Designing a nanobody against a putative pterin-4-alpha-carbinolamine dehydratase

The binder covers a patch made of a helix, the loop after it and the neighboring strands, where nonpolar side chains lie among charged and polar ones. The target is a putative pterin-4-alpha-carbinolamine dehydratase from Pseudomonadaceae, and the binder is a 126-residue nanobody.

Target sequence: MSDAQPSQVQAAAAEESRVSDEELTTLLEQIPDWNIRVRNGVKQLEKVYGFKDFKQALNFVNAVGGMAEKANHHPALLLEWGQVTVTWWSHEIKGLHPRDFQLASRTDELSK

Starting nanobody: QVQLQESGGGLVQAGGSLRLSCAASERTIEDFIIGWFRQGPGKEREFAAAIDLVLNKTYYADSVKGRFTISRDNDKNTVYLQMNSLKPDDTAVYYCAAGQTNRRPYYRRVDGYDYWGQGTQVTVSS

A model of the two together, with the target as the first chain:
Amino acid sequence: MSDAQPSQVQAAAAEESRVSDEELTTLLEQIPDWNIRVRNGVKQLEKVYGFKDFKQALNFVNAVGGMAEKANHHPALLLEWGQVTVTWWSHEIKGLHPRDFQLASRTDELSK
Amino acid sequence: QVQLQESGGGLVQAGGSLRLSCAASERTIEDFIIGWFRQGPGKEREFAAAIDLVLNKTYYADSVKGRFTISRDNDKNTVYLQMNSLKPDDTAVYYCAAGQTNRRPYYRRVDGYDYWGQGTQVTVSS
């Protein structure tokens, strides 16, 4: 029995850590306004939030950034005048983990 | 920002088969829900079938279940509708449509889709 190479072990562990298609169905019900985007084969959770002006959008970006820093897990944030796009995924596993859904839900709470 | 083009329509005798294609351009469809709708003479546009390309799940209207099969071609950015055992009541213009995953609860409804093709005519003679 040959040993797997470290990179093969990391890839297999990453695949097992990613949510399955079955889990996706259940988890997406918890955040129904979020979309799945697929970029370079990586599934990501994405939502666009609207605001009256740039200042309100900036305040939201800072709130999400602060929450992300406390969680030690970070999204992509695109700030535009009156609009913020928030994208969550787990870089190390190149995909989605249940934690991404939890943080997407917390992002929604910050927008209220 | 995705453009959809249907093809494969035509005239067929009852009991026959046709395969419709929905080819997408400008963007890959791998993160959409793709639906097929149809509009018969004097009728409103109605749901026929859909495929959730993220979850790999398919859905069918009761009127076509067992006769129609929706599938995808991963390499060609295309979704197919295989229509078997066709009946005169299947005569309609068939439209494909694309919606983002947050519209998943609305996959049976016209307003669940943001992008639409121009349609292809299917006529089933008796």

Residues are numbered sequentially along each chain, not by an antibody scheme. All structures and effects on binding here are computed, not measured. Each design is built on and compared with the baseline, the best design so far.

Is D31E, in the binder's CDR1, a predicted gain, loss or wash? A large loss. D31 lies against the target's R37 and V38, forming a salt bridge with R37 and a hydrogen bond to the V38 backbone. Glutamate keeps the charge, yet the model finds no convincing way to dock it. Aspartate's shorter reach probably matters.

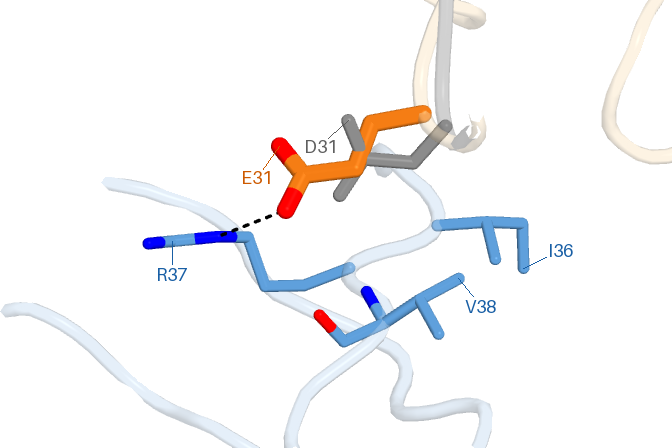
D31E beside target I36, R37 and V38, with the old side chain gray, the new one orange and target residues blue. These views use one predicted model apiece and draw its polar contacts as dashes; the discussion ignores those that don't recur across predictions.

Does P105R, in CDR3, lose or gain predicted affinity? It gains. Proline makes no lasting contact, whereas arginine rests on the target's P32 and forms a salt bridge with D33. The binder's N102 also picks up target W34. A side chain that reaches this loop seems to help, and P105R joins the baseline.

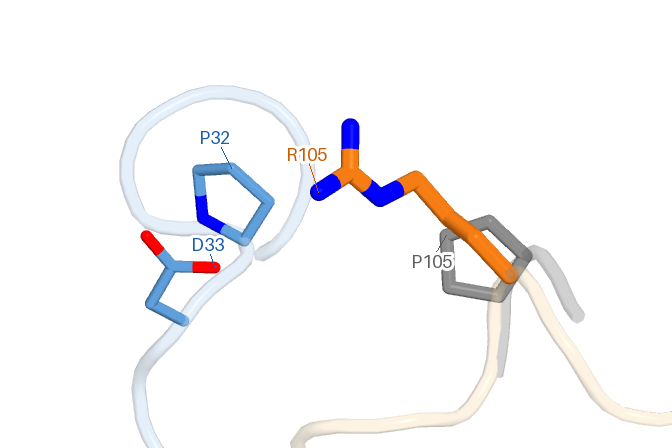
P105R with target P32 and D33.

True or false: would E30N+D31F+T101N cost the binder some predicted binding? True, a great deal, and no reliable complex emerges. In the baseline, E30 leans on target V38, D31 pairs with R37, and CDR3's T101 hydrogen-bonds to N35 and the I36 backbone. Losing the aspartate is a plausible cause, but the swaps cannot be judged separately here.

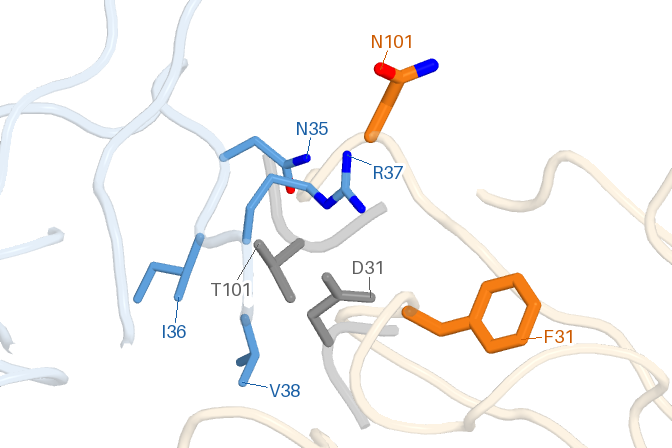
D31F and T101N laid onto the earlier pose, with target N35, I36, R37 and V38.

What does D31Q+L55W+N102G do to predicted binding strength? It falls sharply, leaving the binder's placement uncertain. Glutamine removes the charge facing target R37, tryptophan adds bulk where CDR2's L55 meets L24, and glycine removes the side chain lying along D33, W34 and N35. Any of these could be responsible.

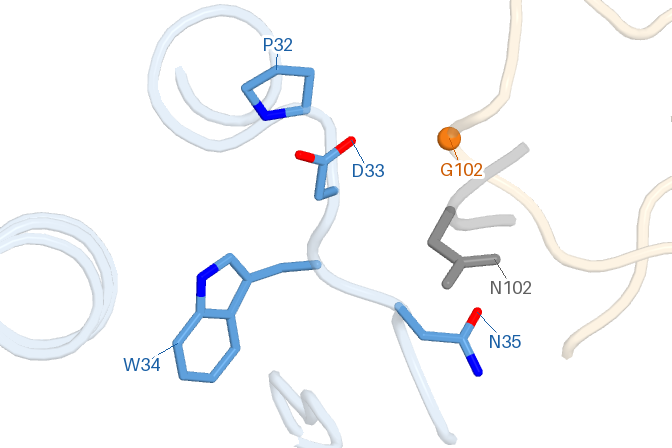
N102G laid onto the earlier pose, with target P32, D33, W34 and N35.

Is R105S expected to gain or lose affinity? To lose it. Serine appears too short to keep arginine's contacts with target P32 and D33. Nearby, the binder's Q100 gains a hydrogen bond to N35, but T101 loses its bonds to that residue and N102 leaves W34. Position 105 may therefore help seat the rest of CDR3.

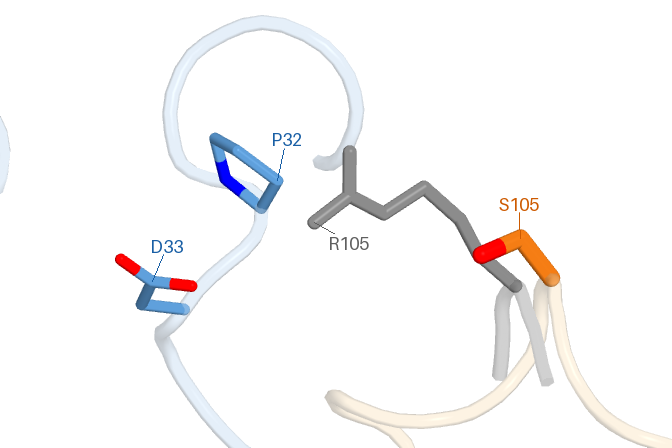
R105S with target P32 and D33.

Does V54M+L55N+R105L come out as a modelled gain, loss or wash? A heavy loss, with no dependable docking. The design lengthens the CDR2 side chain touching target I36, puts a polar group against L24 and gives up the salt bridge to D33. The blame cannot be assigned to one swap.

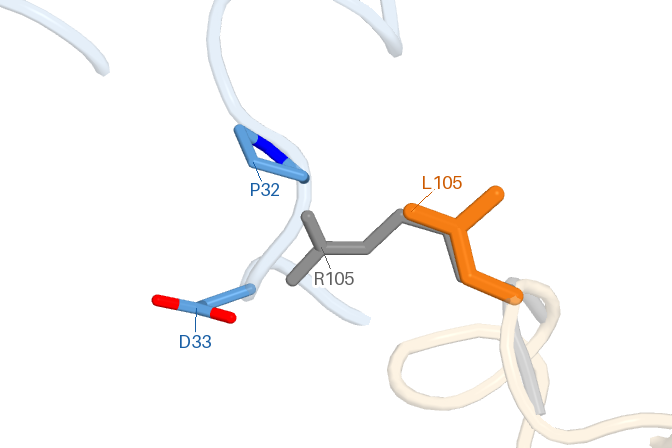
R105L laid onto the earlier pose, with target P32 and D33.

Could you tell me whether T101N alone loses or gains predicted affinity? It gains. Asparagine preserves threonine's hydrogen bonds to target N35 and the I36 backbone, and adds close packing against both residues. Its amide seems to fit the strand more snugly. T101N enters the baseline, showing that a useful swap can be hidden in a poorly scoring combination.

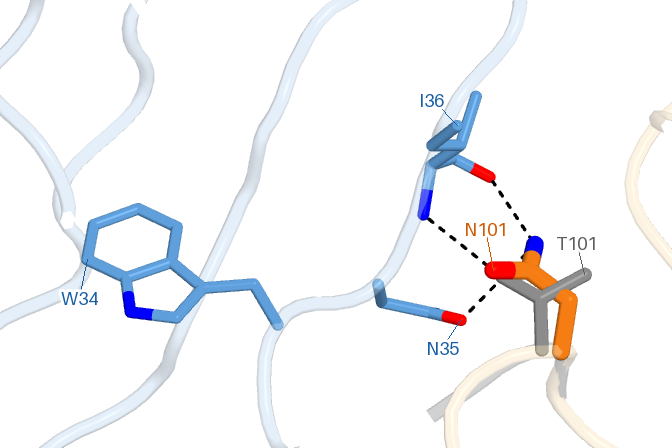
T101N with target W34, N35 and I36.

True or false: would G99A weaken modelled binding? False; binding holds about level. Neither glycine nor alanine at this CDR3 position keeps in touch with the target, so the added methyl has little to act on. The swap is not kept.

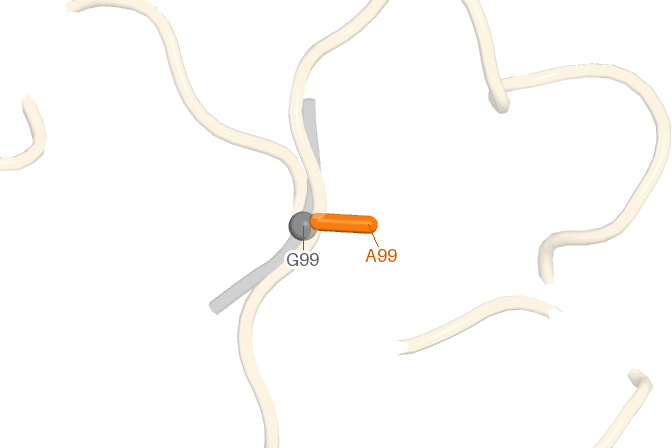
G99A, with no target residue close enough to draw.

How does Q100L affect predicted binding strength? Hardly at all. Glutamine and leucine alike only graze the target's N35, which suggests that polarity matters little at this CDR3 position. The baseline retains Q100.

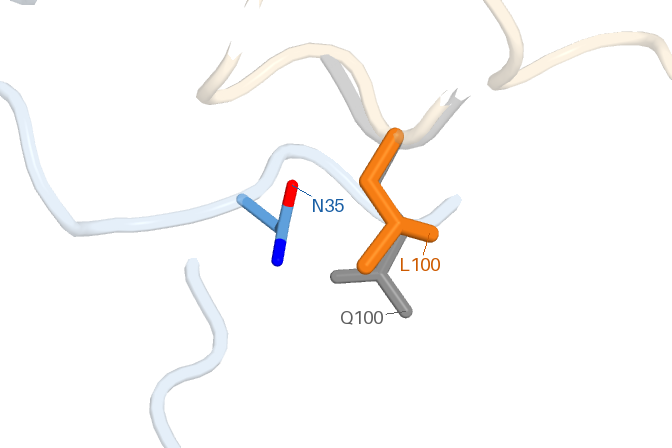
Q100L with target N35.

Is G112A likely to gain or lose affinity in the model? Neither; it stays about the same. This position, late in CDR3, makes no stable target contact before or after the swap. The baseline is unchanged.

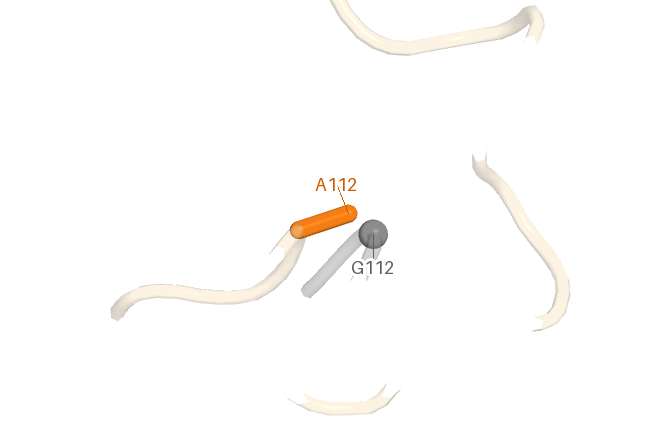
G112A, with no target residue near enough to show.

What is the prediction for N102T: gain, loss or wash? A large loss. Threonine still lies against target W34 and N35, but it loses asparagine's packing on D33 and the hydrogen bonds to the D33 backbone and to N35. The shorter, branched side chain probably cannot sit the same way, despite being polar too.

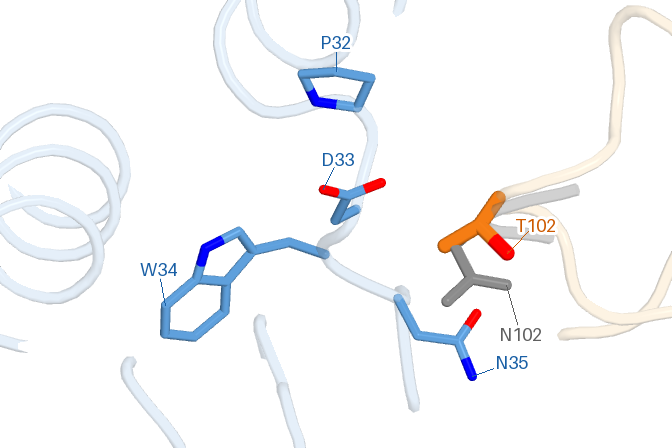
N102T with target P32, D33, W34 and N35.

Does V54W lose or gain predicted affinity against the baseline? It loses a great deal. The binder's valine sits against target I36, and with tryptophan the model cannot settle on a bound arrangement. A large ring may simply not fit there.

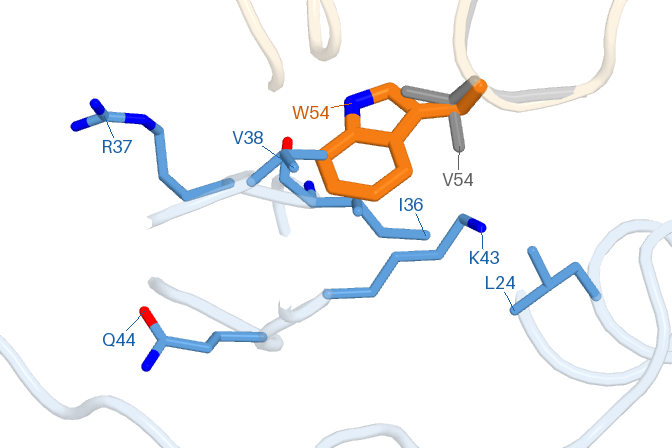
V54W laid onto the earlier pose, with target L24, I36, R37, V38, K43 and Q44.

True or false: would D31L reduce predicted binding? True, and severely, with no trustworthy complex. Leucine is close to aspartate in shape, but its side chain can neither pair with target R37 nor accept a hydrogen bond. Taken with D31E, this suggests that the site needs both the acidic group and the short reach.

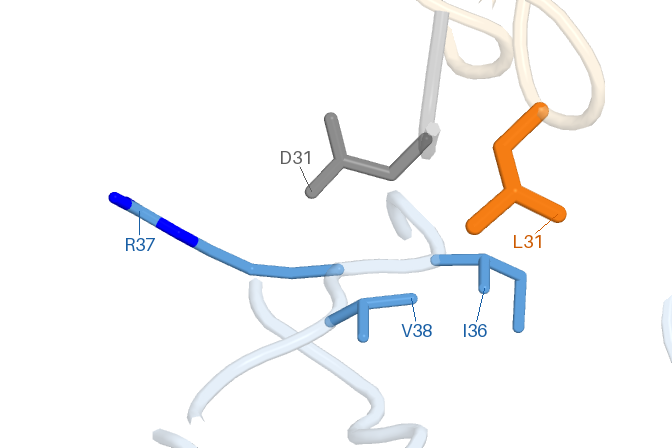
D31L with target I36, R37 and V38.

What impact does L55R have on computed binding strength? It drops steeply, and the docking becomes unreliable. The binder's leucine makes a nonpolar contact with L24 on the target's helix. A long, charged side chain presumably suits that spot poorly, even with the acidic D21 nearby.

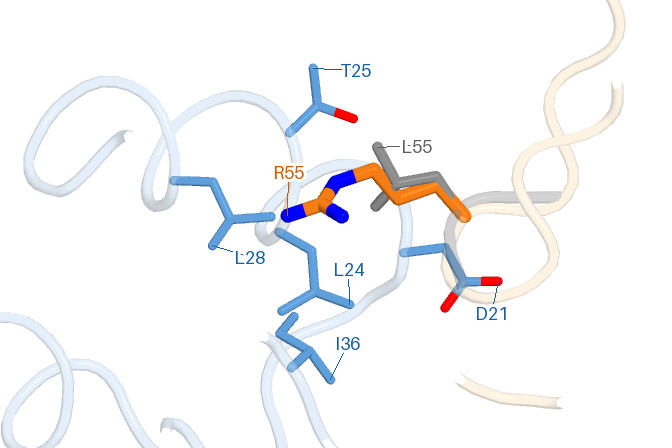
L55R laid onto the earlier pose, with target D21, L24, T25, L28 and I36.

Is G99A+R105Y+G112A expected to gain or lose affinity? To gain it. Tyrosine gives up the salt bridge to target D33 and lies on P32, a pairing that often suits aromatic rings. The binder's N102 loses its D33 contacts, but L55 and R104 now pack against L28, and R104 hydrogen-bonds to the P32 backbone.

Neither alanine contacts the target, and each was neutral alone, so tyrosine is the likeliest contributor. It is not tested by itself, however, and the alanines could help shape the loop. All three swaps pass into the baseline.

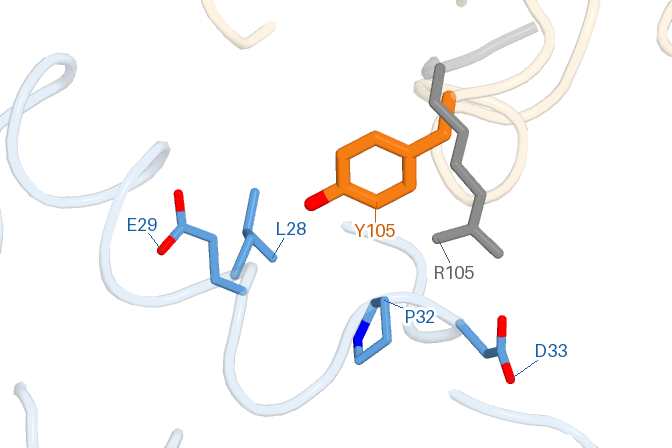
R105Y with target L28, E29, P32 and D33.

Is N101E a predicted gain, loss or wash? A loss. Glutamate keeps the main-chain hydrogen bond to target N35, but the other bonds and the packing along N35 and I36 disappear, and the binder's N102 slips off W34. Unlike threonine or asparagine, its charged side chain cannot donate a hydrogen bond, which may explain the poorer fit. N101 stays.

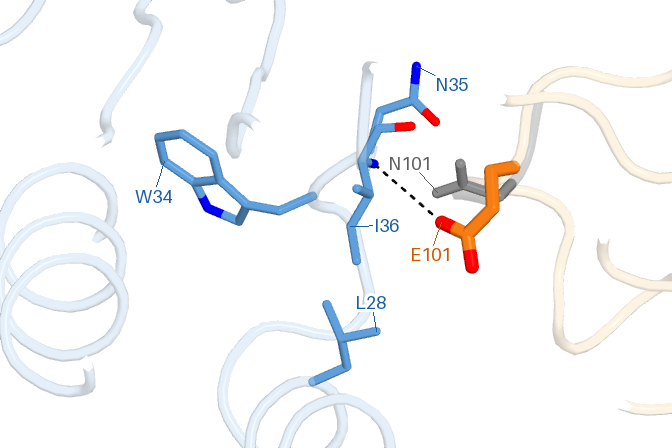
N101E with target L28, W34, N35 and I36.

Which design is best overall? The one carrying G99A+T101N+P105Y+G112A relative to the start. It has a confidently modelled interface and is predicted to bind far better than the starting nanobody.

Final sequence: QVQLQESGGGLVQAGGSLRLSCAASERTIEDFIIGWFRQGPGKEREFAAAIDLVLNKTYYADSVKGRFTISRDNDKNTVYLQMNSLKPDDTAVYYCAAAQNNRRYYYRRVDAYDYWGQGTQVTVSS

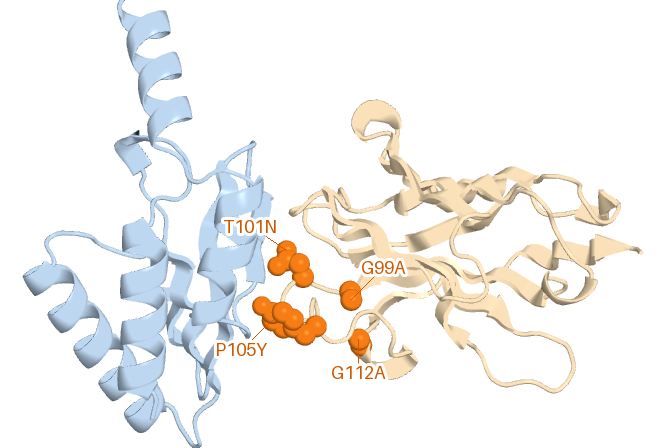
The whole final complex, with the target pale blue, the binder pale orange and side chains that differ from the start as orange spheres.

So what does this target want from a binder? Along its strand, the predictions favor aspartate at binder position 31, facing R37 and the V38 backbone, and asparagines at 101 and 102, spanning W34 to I36. In CDR2 they favor modest nonpolar side chains, with V54 against target I36 and L55 against L24 and L28.

At 105 they favor a side chain large enough to reach the target's P32: arginine, or tyrosine in the company of A99 and A112. The D33 salt bridge appears dispensable in that combination, where the binder's R104 engages L28 and the loop backbone. Single swaps at 99, 100 and 112 make little difference.

The predictions argue against replacing D31, even with glutamate, and against tryptophan at 54, arginine at 55, glutamate at 101, threonine at 102 or serine at 105.